# Fitting a Three-Helix Minibinder to an SRPBCC Protein

## The starting design and how it sits

The target is an SRPBCC family protein from Hyphomicrobiales; proteins of this family typically fold around a deep hydrophobic cavity. The binder is a 64-residue minibinder. Both the complexes and the verdicts on binding described here were computed, not measured.

Target sequence: MLVLKSSVCVDASPQIVWEYLARVENVTHWVPAINKAWCEDNQSRGEGTVRHCKLDKFAIRETFIEWDEGRSFKYIATGAPMIKSASNRWSLEEINGQTLITSYAEIIVKGGVFGRLLEPMIFLATKYALPNALAPLKYYIETGKAFEGDAKDLPLAAAFC

Starting binder sequence: DDDDDEFFSFFRALIKFFRKLKEYIENDDDGDDDKNYAYYIAQDSDDDDVKFVAKLLLYLYMAV

The two are predicted to dock like this:
Amino acid sequence: MLVLKSSVCVDASPQIVWEYLARVENVTHWVPAINKAWCEDNQSRGEGTVRHCKLDKFAIRETFIEWDEGRSFKYIATGAPMIKSASNRWSLEEINGQTLITSYAEIIVKGGVFGRLLEPMIFLATKYALPNALAPLKYYIETGKAFEGDAKDLPLAAAFC
Amino acid sequence: DDDDDEFFSFFRALIKFFRKLKEYIENDDDGDDDKNYAYYIAQDSDDDDVKFVAKLLLYLYMAV
């Protein structure tokens, strides 16, 4: 099982941060790889929400299985190539008037033993290729706008408050 | 079988991704190691396998 954990400090109250995250199709504003996101049955928040994300070569279906309003949510994702199962939890913590956003992902790669061999390679690839991964999210929440420049040019976002 | 072929294809794509990542890091003139090279690779690489890996990593880290 691959575990990916990251965090970012955002200069806004948890109430403001939650309003950006809780409408879950907003994910397109900070994840440029997602071309389109939509929700089934016009439900865009709360437990039981189903979000679809379309990328260039594949599509993802995400089911929100836990929802603690104003504090956290968790979803299970299916449809990604090479991925047997994945879950992700996003959580907010107030620290000194700022908000720490934490992402905790658990990923199982397909192929049994062969999939287990890929897990450390994927971990290292994310570590070296995505050291500032949540900077677009920080920008989106602090400005109200998706970053329109090259995302690699965003300043380093502090991982802790 | 088909799972084995998918594994080796993805493994080769990962190796190509690491080679491209090494190029971006070594050619970075401002010496800043904190850049999100996966975004750059996803946008600018000519190799479909490398772009595919970059986009999968972006999804896994941020949306899964």

In the modelled complex, the binder's first helix laid a greasy face (Phe7, Phe10, Phe11, Leu14, Phe17, Phe18, Leu21) along target helix residues from Phe114 to Ala129. Its short second helix paired backbone to backbone with the target's Ala129. The third helix crossed the target's strands and loops: Leu56 covered Phe58, Leu60 met Ile83 and Ile107, and Tyr61 reached Leu4 and Leu130. Polar contacts framed this core, among them a salt bridge from the binder's Lys55 to the target's Asp56 and a hydrogen bond from Tyr59 to Glu62.

## Alanine in place of Lys35, arginine in place of Leu56

Lys35, in a binder loop, made only marginal contact with the target, near Tyr128 and Lys152. Leu56, on the third helix, packed against the target's Phe58. The double variant was far less likely to bind, by the model, and the parent sequence stayed as it was. Arg56 still touched Phe58 and added Pro81, but a charged side chain probably suited this greasy patch poorly.

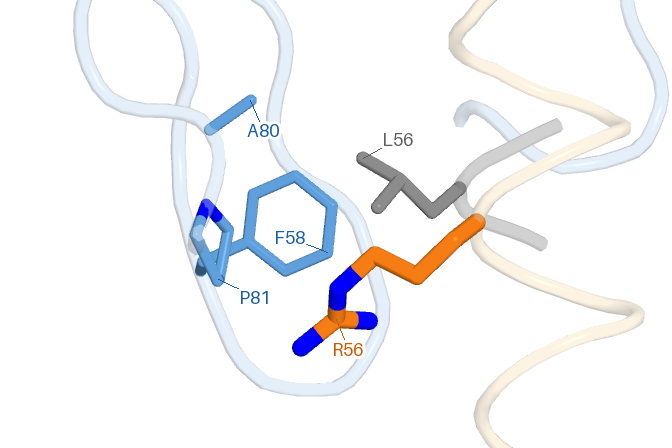
Arginine (orange) in place of the binder's Leu56 (gray), beside the target's Phe58, Ala80 and Pro81 (blue). Only one of the repeated predictions is pictured each time, with dashes for its possible hydrogen bonds; the discussion ignores those that don't recur across predictions.

## Valine in place of Leu14, leucine in place of Lys55

Leu14, on the first helix, rested on the target's Met121. Lys55, on the third, touched Ala33 and formed the salt bridge with Asp56. By the model, this variant was less likely to bind than the parent sequence, which was kept. Val14 still met Met121, while Leu55 moved to the target's Lys57. Leucine carries no charge, so the loss of the salt bridge may have mattered, though the smaller Val14 could also have contributed.

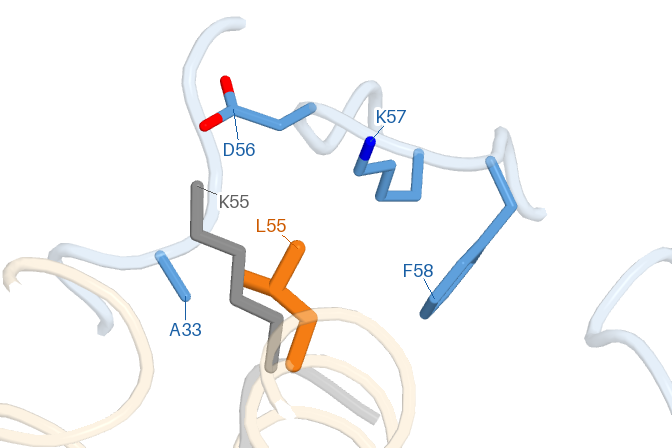
Leucine in place of the binder's Lys55, with the target's Ala33, Asp56, Lys57 and Phe58.

## Proline in place of Lys35, methionine in place of Leu60

Here the marginal Lys35 was changed again, together with Leu60, a third-helix residue packed on the target's Ile83 and Ile107. The model judged the variant less likely to bind, and the parent sequence stood. Pro35 packed on Lys152, and Met60 kept both isoleucines and added Ile122. The listed contacts do not account for the decline.

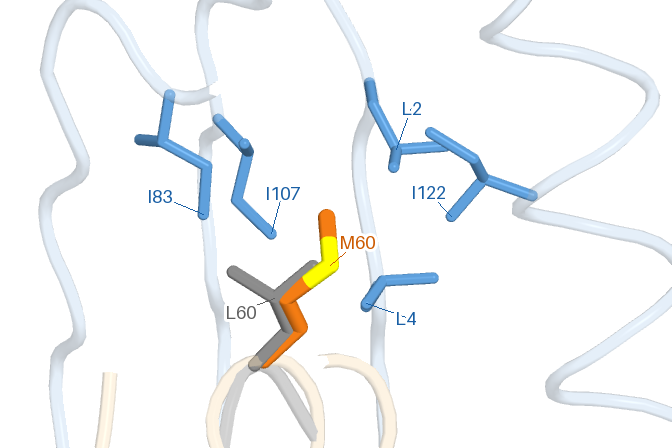
Methionine in place of the binder's Leu60, with the target's Leu2, Leu4, Ile83, Ile107 and Ile122.

## Glycine in place of Glu6, methionine in place of Leu60

The same methionine was paired with a mutation at Glu6, a first-helix residue lying against the target's Met82. Again the variant was predicted less likely to bind, leaving the parent sequence in place. Met60 made the same contacts as before, but Gly6, having no side chain, scarcely reached Met82. That lost contact may explain part of the result; neither mutation was tested alone.

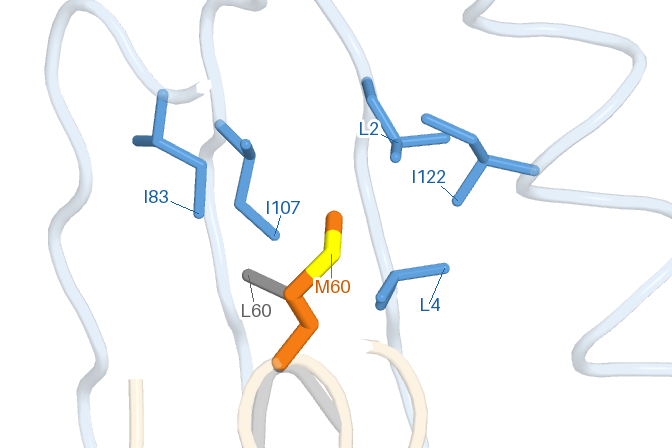
Methionine in place of the binder's Leu60, shown with the target's Leu2, Leu4, Ile83, Ile107 and Ile122.

## Asparagine in place of Asp34, isoleucine in place of Leu58

Asp34, in the loop before the second helix, packed on the target's Leu156. Leu58, on the third helix, packed on Ala33 and Leu130. This variant was far more likely to bind, by the model, and both mutations were carried forward into the parent sequence. Yet Asn34 and Ile58 touched exactly the residues their predecessors had. The contacts therefore do not explain the gain; removing a negative charge beside greasy Leu156 may have helped.

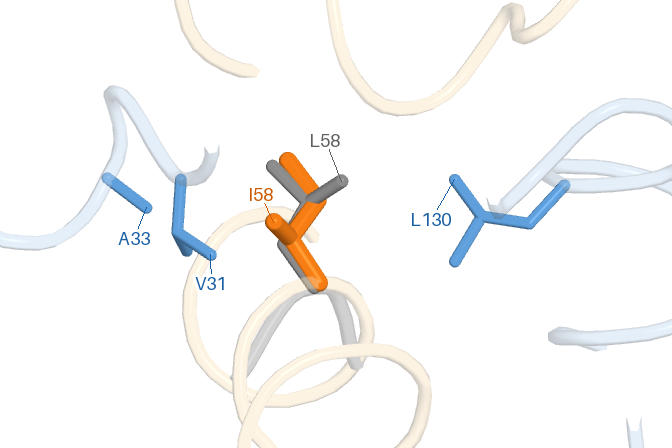
Isoleucine in place of the binder's Leu58, with the target's Val31, Ala33 and Leu130.

## Phenylalanine in place of Leu14, arginine in place of Lys35

In the new parent sequence, Leu14 still sat on the target's Met121, and Lys35 still made only slight contact near Tyr128, Ala129 and Pro131. The model rated the variant far less likely to bind, so neither mutation was kept. Phe14 retained Met121 and gained Ile122, while Arg35 behaved much like the lysine. More contact did not mean a better prediction; the larger ring may have been a tight fit.

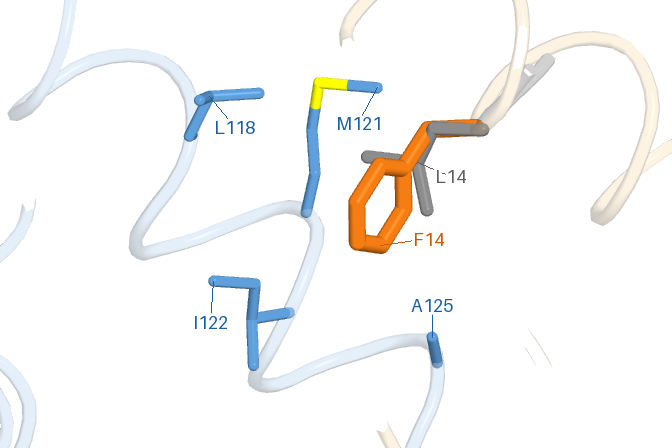
Phenylalanine in place of the binder's Leu14, with the target's Leu118, Met121, Ile122 and Ala125.

## Tyrosine in place of Phe52, phenylalanine in place of Ala63

Phe52, near the start of the third helix, packed on the target's Lys57, Phe58 and Pro81. Ala63, near its end, gave a backbone hydrogen bond to Tyr75. Binding was predicted to be far less likely, and the parent sequence remained. Tyr52 kept all three contacts. Phe63 spread over Tyr75, Ala77, Ala86, Ser87, Asn88 and Ala105, so lost contact was not the problem there. Crowding by the much bulkier residue is one possible reason.

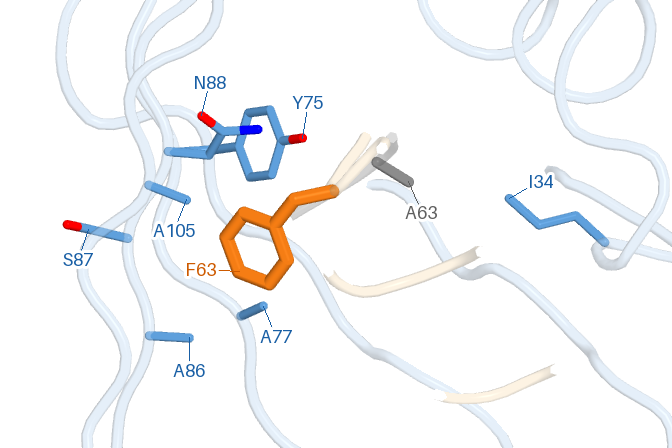
Phenylalanine in place of the binder's Ala63, with the target's Ile34, Tyr75, Ala77, Ala86, Ser87, Asn88 and Ala105.

## Methionine in place of Asp33, lysine in place of Leu56

Asp33, a loop residue, lay at the edge of contact with the target's Pro131; Leu56 covered Phe58. By the model, the variant was far less likely to bind, and the parent sequence was retained. Met33 gained nothing new. Lys56 gave up its packing on Phe58 for a hydrogen bond to the backbone of Pro81, probably a poor trade where the neighbouring aromatic ring favours a greasy partner.

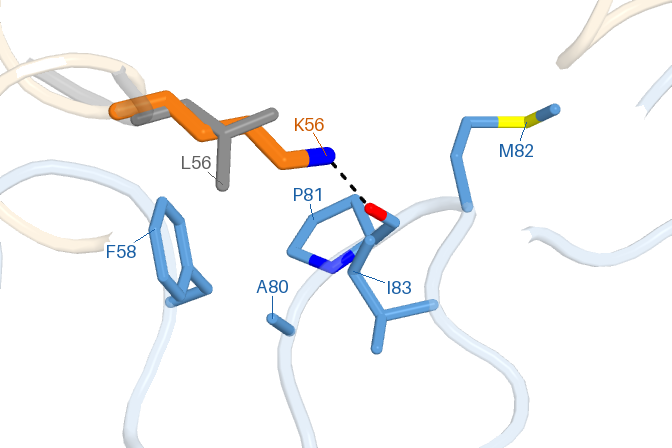
Lysine in place of the binder's Leu56, with the target's Phe58, Ala80, Pro81, Met82 and Ile83.

## Tryptophan in place of Phe18, glutamine in place of Tyr40

Phe18, on the first helix, packed on the target's Met121, Leu124 and Ala125, while Tyr40, on the second, packed on Lys152. The variant came out less likely to bind, by the model, and was set aside. Gln40 still touched Lys152. Trp18 let go of Met121 and took up Tyr128, perhaps because its larger ring system could not settle in the same space.

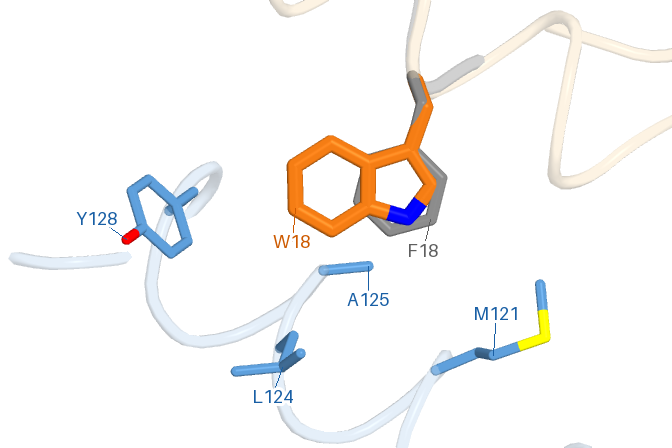
Tryptophan in place of the binder's Phe18, with the target's Met121, Leu124, Ala125 and Tyr128.

## Histidine in place of Lys55, valine in place of Ile58

Lys55 held its salt bridge to the target's Asp56, and Ile58, inherited from the earlier variant, packed on Ala33 and Leu130. With both changed, binding was predicted to be less likely, and the parent sequence stood. Val58 kept both contacts. His55 still touched Asp56, but without the salt bridge, a plausible cause given that histidine is often uncharged.

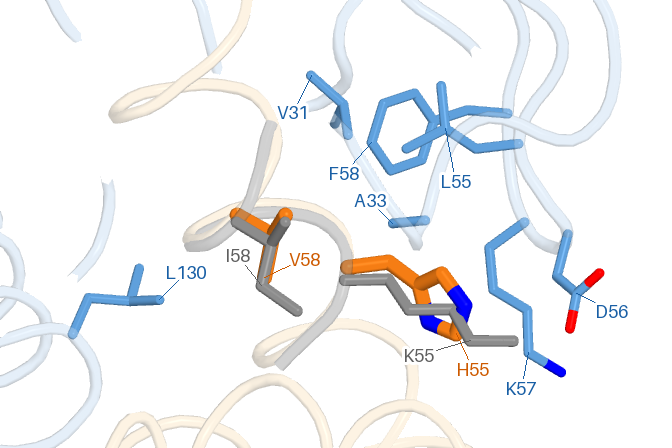
Histidine in place of the binder's Lys55 and valine in place of Ile58, with the target's Val31, Ala33, Leu55, Asp56, Lys57, Phe58 and Leu130.

## Phenylalanine in place of Leu56, tryptophan in place of Leu57

Leu56 packed on the target's Phe58; its neighbour Leu57 faced the other way, onto Ala125 and Thr126. The model made this variant far less likely to bind, and the parent sequence was unchanged. Phe56 shifted from Phe58 to Pro81 and Ile83, and Trp57 exchanged Thr126 for Ile122. Both replacements were greasy, so size is the likelier difficulty.

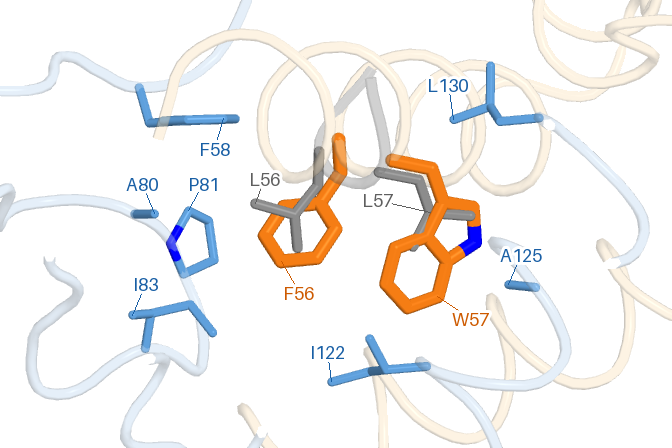
Phenylalanine in place of the binder's Leu56 and tryptophan in place of Leu57, with the target's Phe58, Ala80, Pro81, Ile83, Ile122, Ala125 and Leu130.

## Glutamate in place of Ala38, isoleucine in place of Tyr59

Ala38, on the second helix, packed on the target's Ala129 and Leu130 and paired with Ala129 through its backbone. Tyr59 packed on Ile34, Leu55 and Ile60 and hydrogen-bonded to Glu62. Together the mutations made binding far less likely, by the model, and they were dropped. Glu38 kept its predecessor's contacts. Ile59 added Phe58 but lost the hydrogen bond, which its hydrocarbon side chain cannot form.

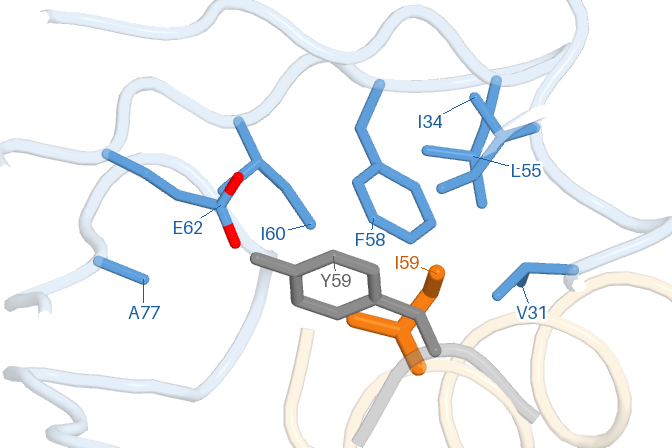
Isoleucine in place of the binder's Tyr59, with the target's Val31, Ile34, Leu55, Phe58, Ile60, Glu62 and Ala77.

## Valine in place of Tyr39, leucine in place of Val64

Tyr39, on the second helix, touched the target's Pro32, Leu130, Pro136, Phe147 and Ala151. Val64, at the binder's C-terminus, packed on Ala86 and made a backbone hydrogen bond to Asn88. The variant was more likely to bind, by the model, and both mutations joined the parent sequence. Val39 kept only Pro32. Leu64 held the hydrogen bond and extended its packing to Asn88, Ala105 and Ile107, so its greater greasy reach may have helped.

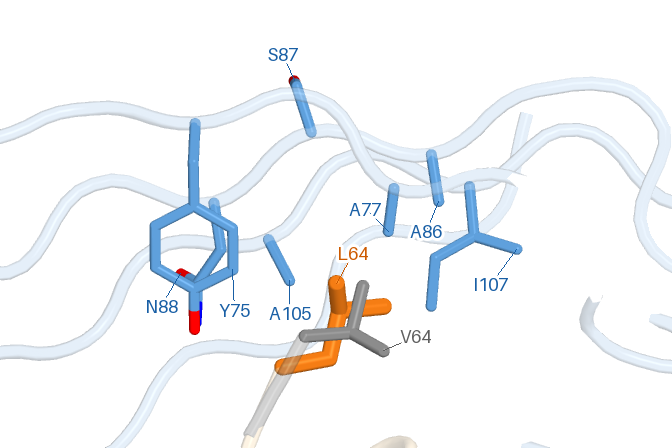
Leucine in place of the binder's Val64, with the target's Tyr75, Ala77, Ala86, Ser87, Asn88, Ala105 and Ile107.

## Methionine in place of Phe18, histidine in place of Tyr61

Phe18 packed on the target's Met121, Leu124 and Ala125; Tyr61, on the third helix, packed on Leu4, Ser6, Thr126, Leu130 and Ala133. The variant was about as likely to bind as the parent sequence, by the model, and was not adopted. Met18 retained only a trace of contact at Ala125, and His61 lost Leu4 and Ser6. Why these losses carried no predicted cost is not evident from the contacts.

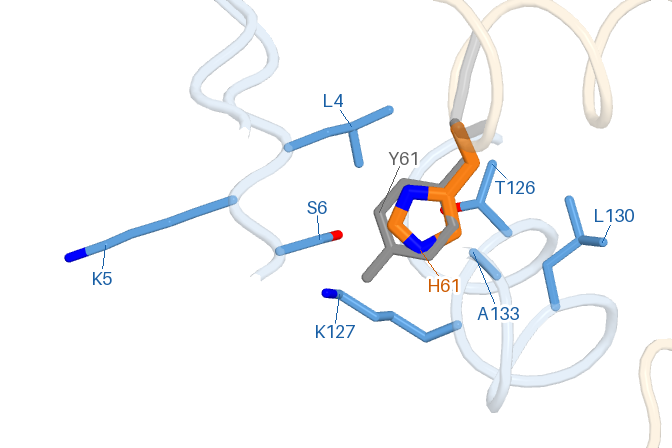
Histidine in place of the binder's Tyr61, with the target's Leu4, Lys5, Ser6, Thr126, Lys127, Leu130 and Ala133.

## Phenylalanine in place of Leu14, arginine in place of Lys35, in the newer parent

This pair was tried once more, now alongside Val39 and Leu64. Leu14 again packed on the target's Met121, and Lys35 now packed on Lys152. Binding was predicted to be less likely, and the parent sequence was kept. Phe14 again added Ile122, and Arg35 added Ala151. Meanwhile the binder's Phe10 lost Ile122 and Phe17 lost Ala125, as if the larger ring had disturbed its neighbours.

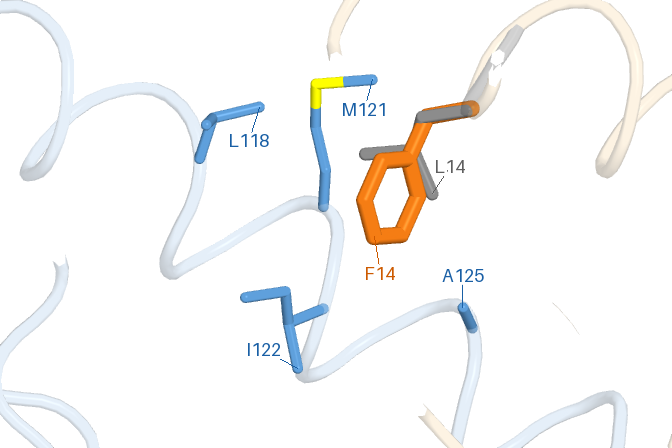
Phenylalanine in place of the binder's Leu14, in the newer parent, with the target's Leu118, Met121, Ile122 and Ala125.

## Arginine in place of Lys35, leucine in place of Phe52

Lys35 packed on the target's Lys152, and Phe52 on Lys57, Phe58 and Pro81. The model found this variant neither more nor less likely to bind, to any clear degree, and the parent sequence stayed. Arg35 held Lys152. Leu52 kept only Phe58, but it remained greasy, which may be enough at this position.

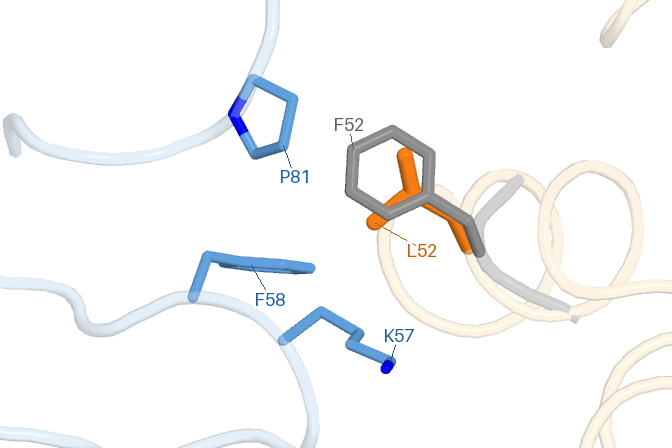
Leucine in place of the binder's Phe52, with the target's Lys57, Phe58 and Pro81.

## The final design

The best design overall was the parent sequence carrying Asn34, Val39, Ile58 and Leu64. By the model, it was far more likely to bind than the starting design.

Final binder sequence: DDDDDEFFSFFRALIKFFRKLKEYIENDDDGDDNKNYAVYIAQDSDDDDVKFVAKLLIYLYMAL

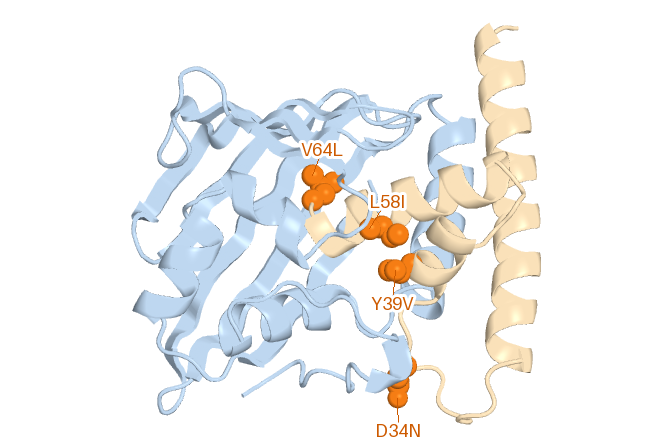
The whole final complex, with the target in pale blue, the binder in pale orange and the side chains that differ from the start as orange spheres.

## What this target wants from a binder

The predictions favor a greasy first helix along the target's Phe114 to Ala129, with side chains sized to fit. Leucine at position 14 is the safest choice: valine and phenylalanine both appeared in weaker variants. Arginine at position 35 did no evident harm beside Leu52, which points toward Phe14 as the trouble in the other pair without proving it. At position 18, tryptophan came with a decline and methionine did not.

On the third helix, leucine at position 56 looks most important. Arginine, lysine and phenylalanine there all accompanied large predicted losses, though always with a second mutation. The predictions also favor a lysine at 55 to pair with the target's Asp56, isoleucine at 58 against Ala33 and Leu130, leucine at 60, and tyrosine at 59, which can both pack and hydrogen-bond to Glu62. Position 52 seems to tolerate leucine. At the C-terminus, leucine at 64 fits the greasy surface near Ala105 and Ile107, while a small residue at 63 appears wiser than a bulky one.

What to avoid, then, is charge over Phe58, oversized rings in spaces already filled, and the loss of the Asp56 salt bridge. Added contacts alone are a poor guide: several variants gained them and were still predicted to bind less well. Because the mutations came in pairs, each of these lessons is a lead to test singly.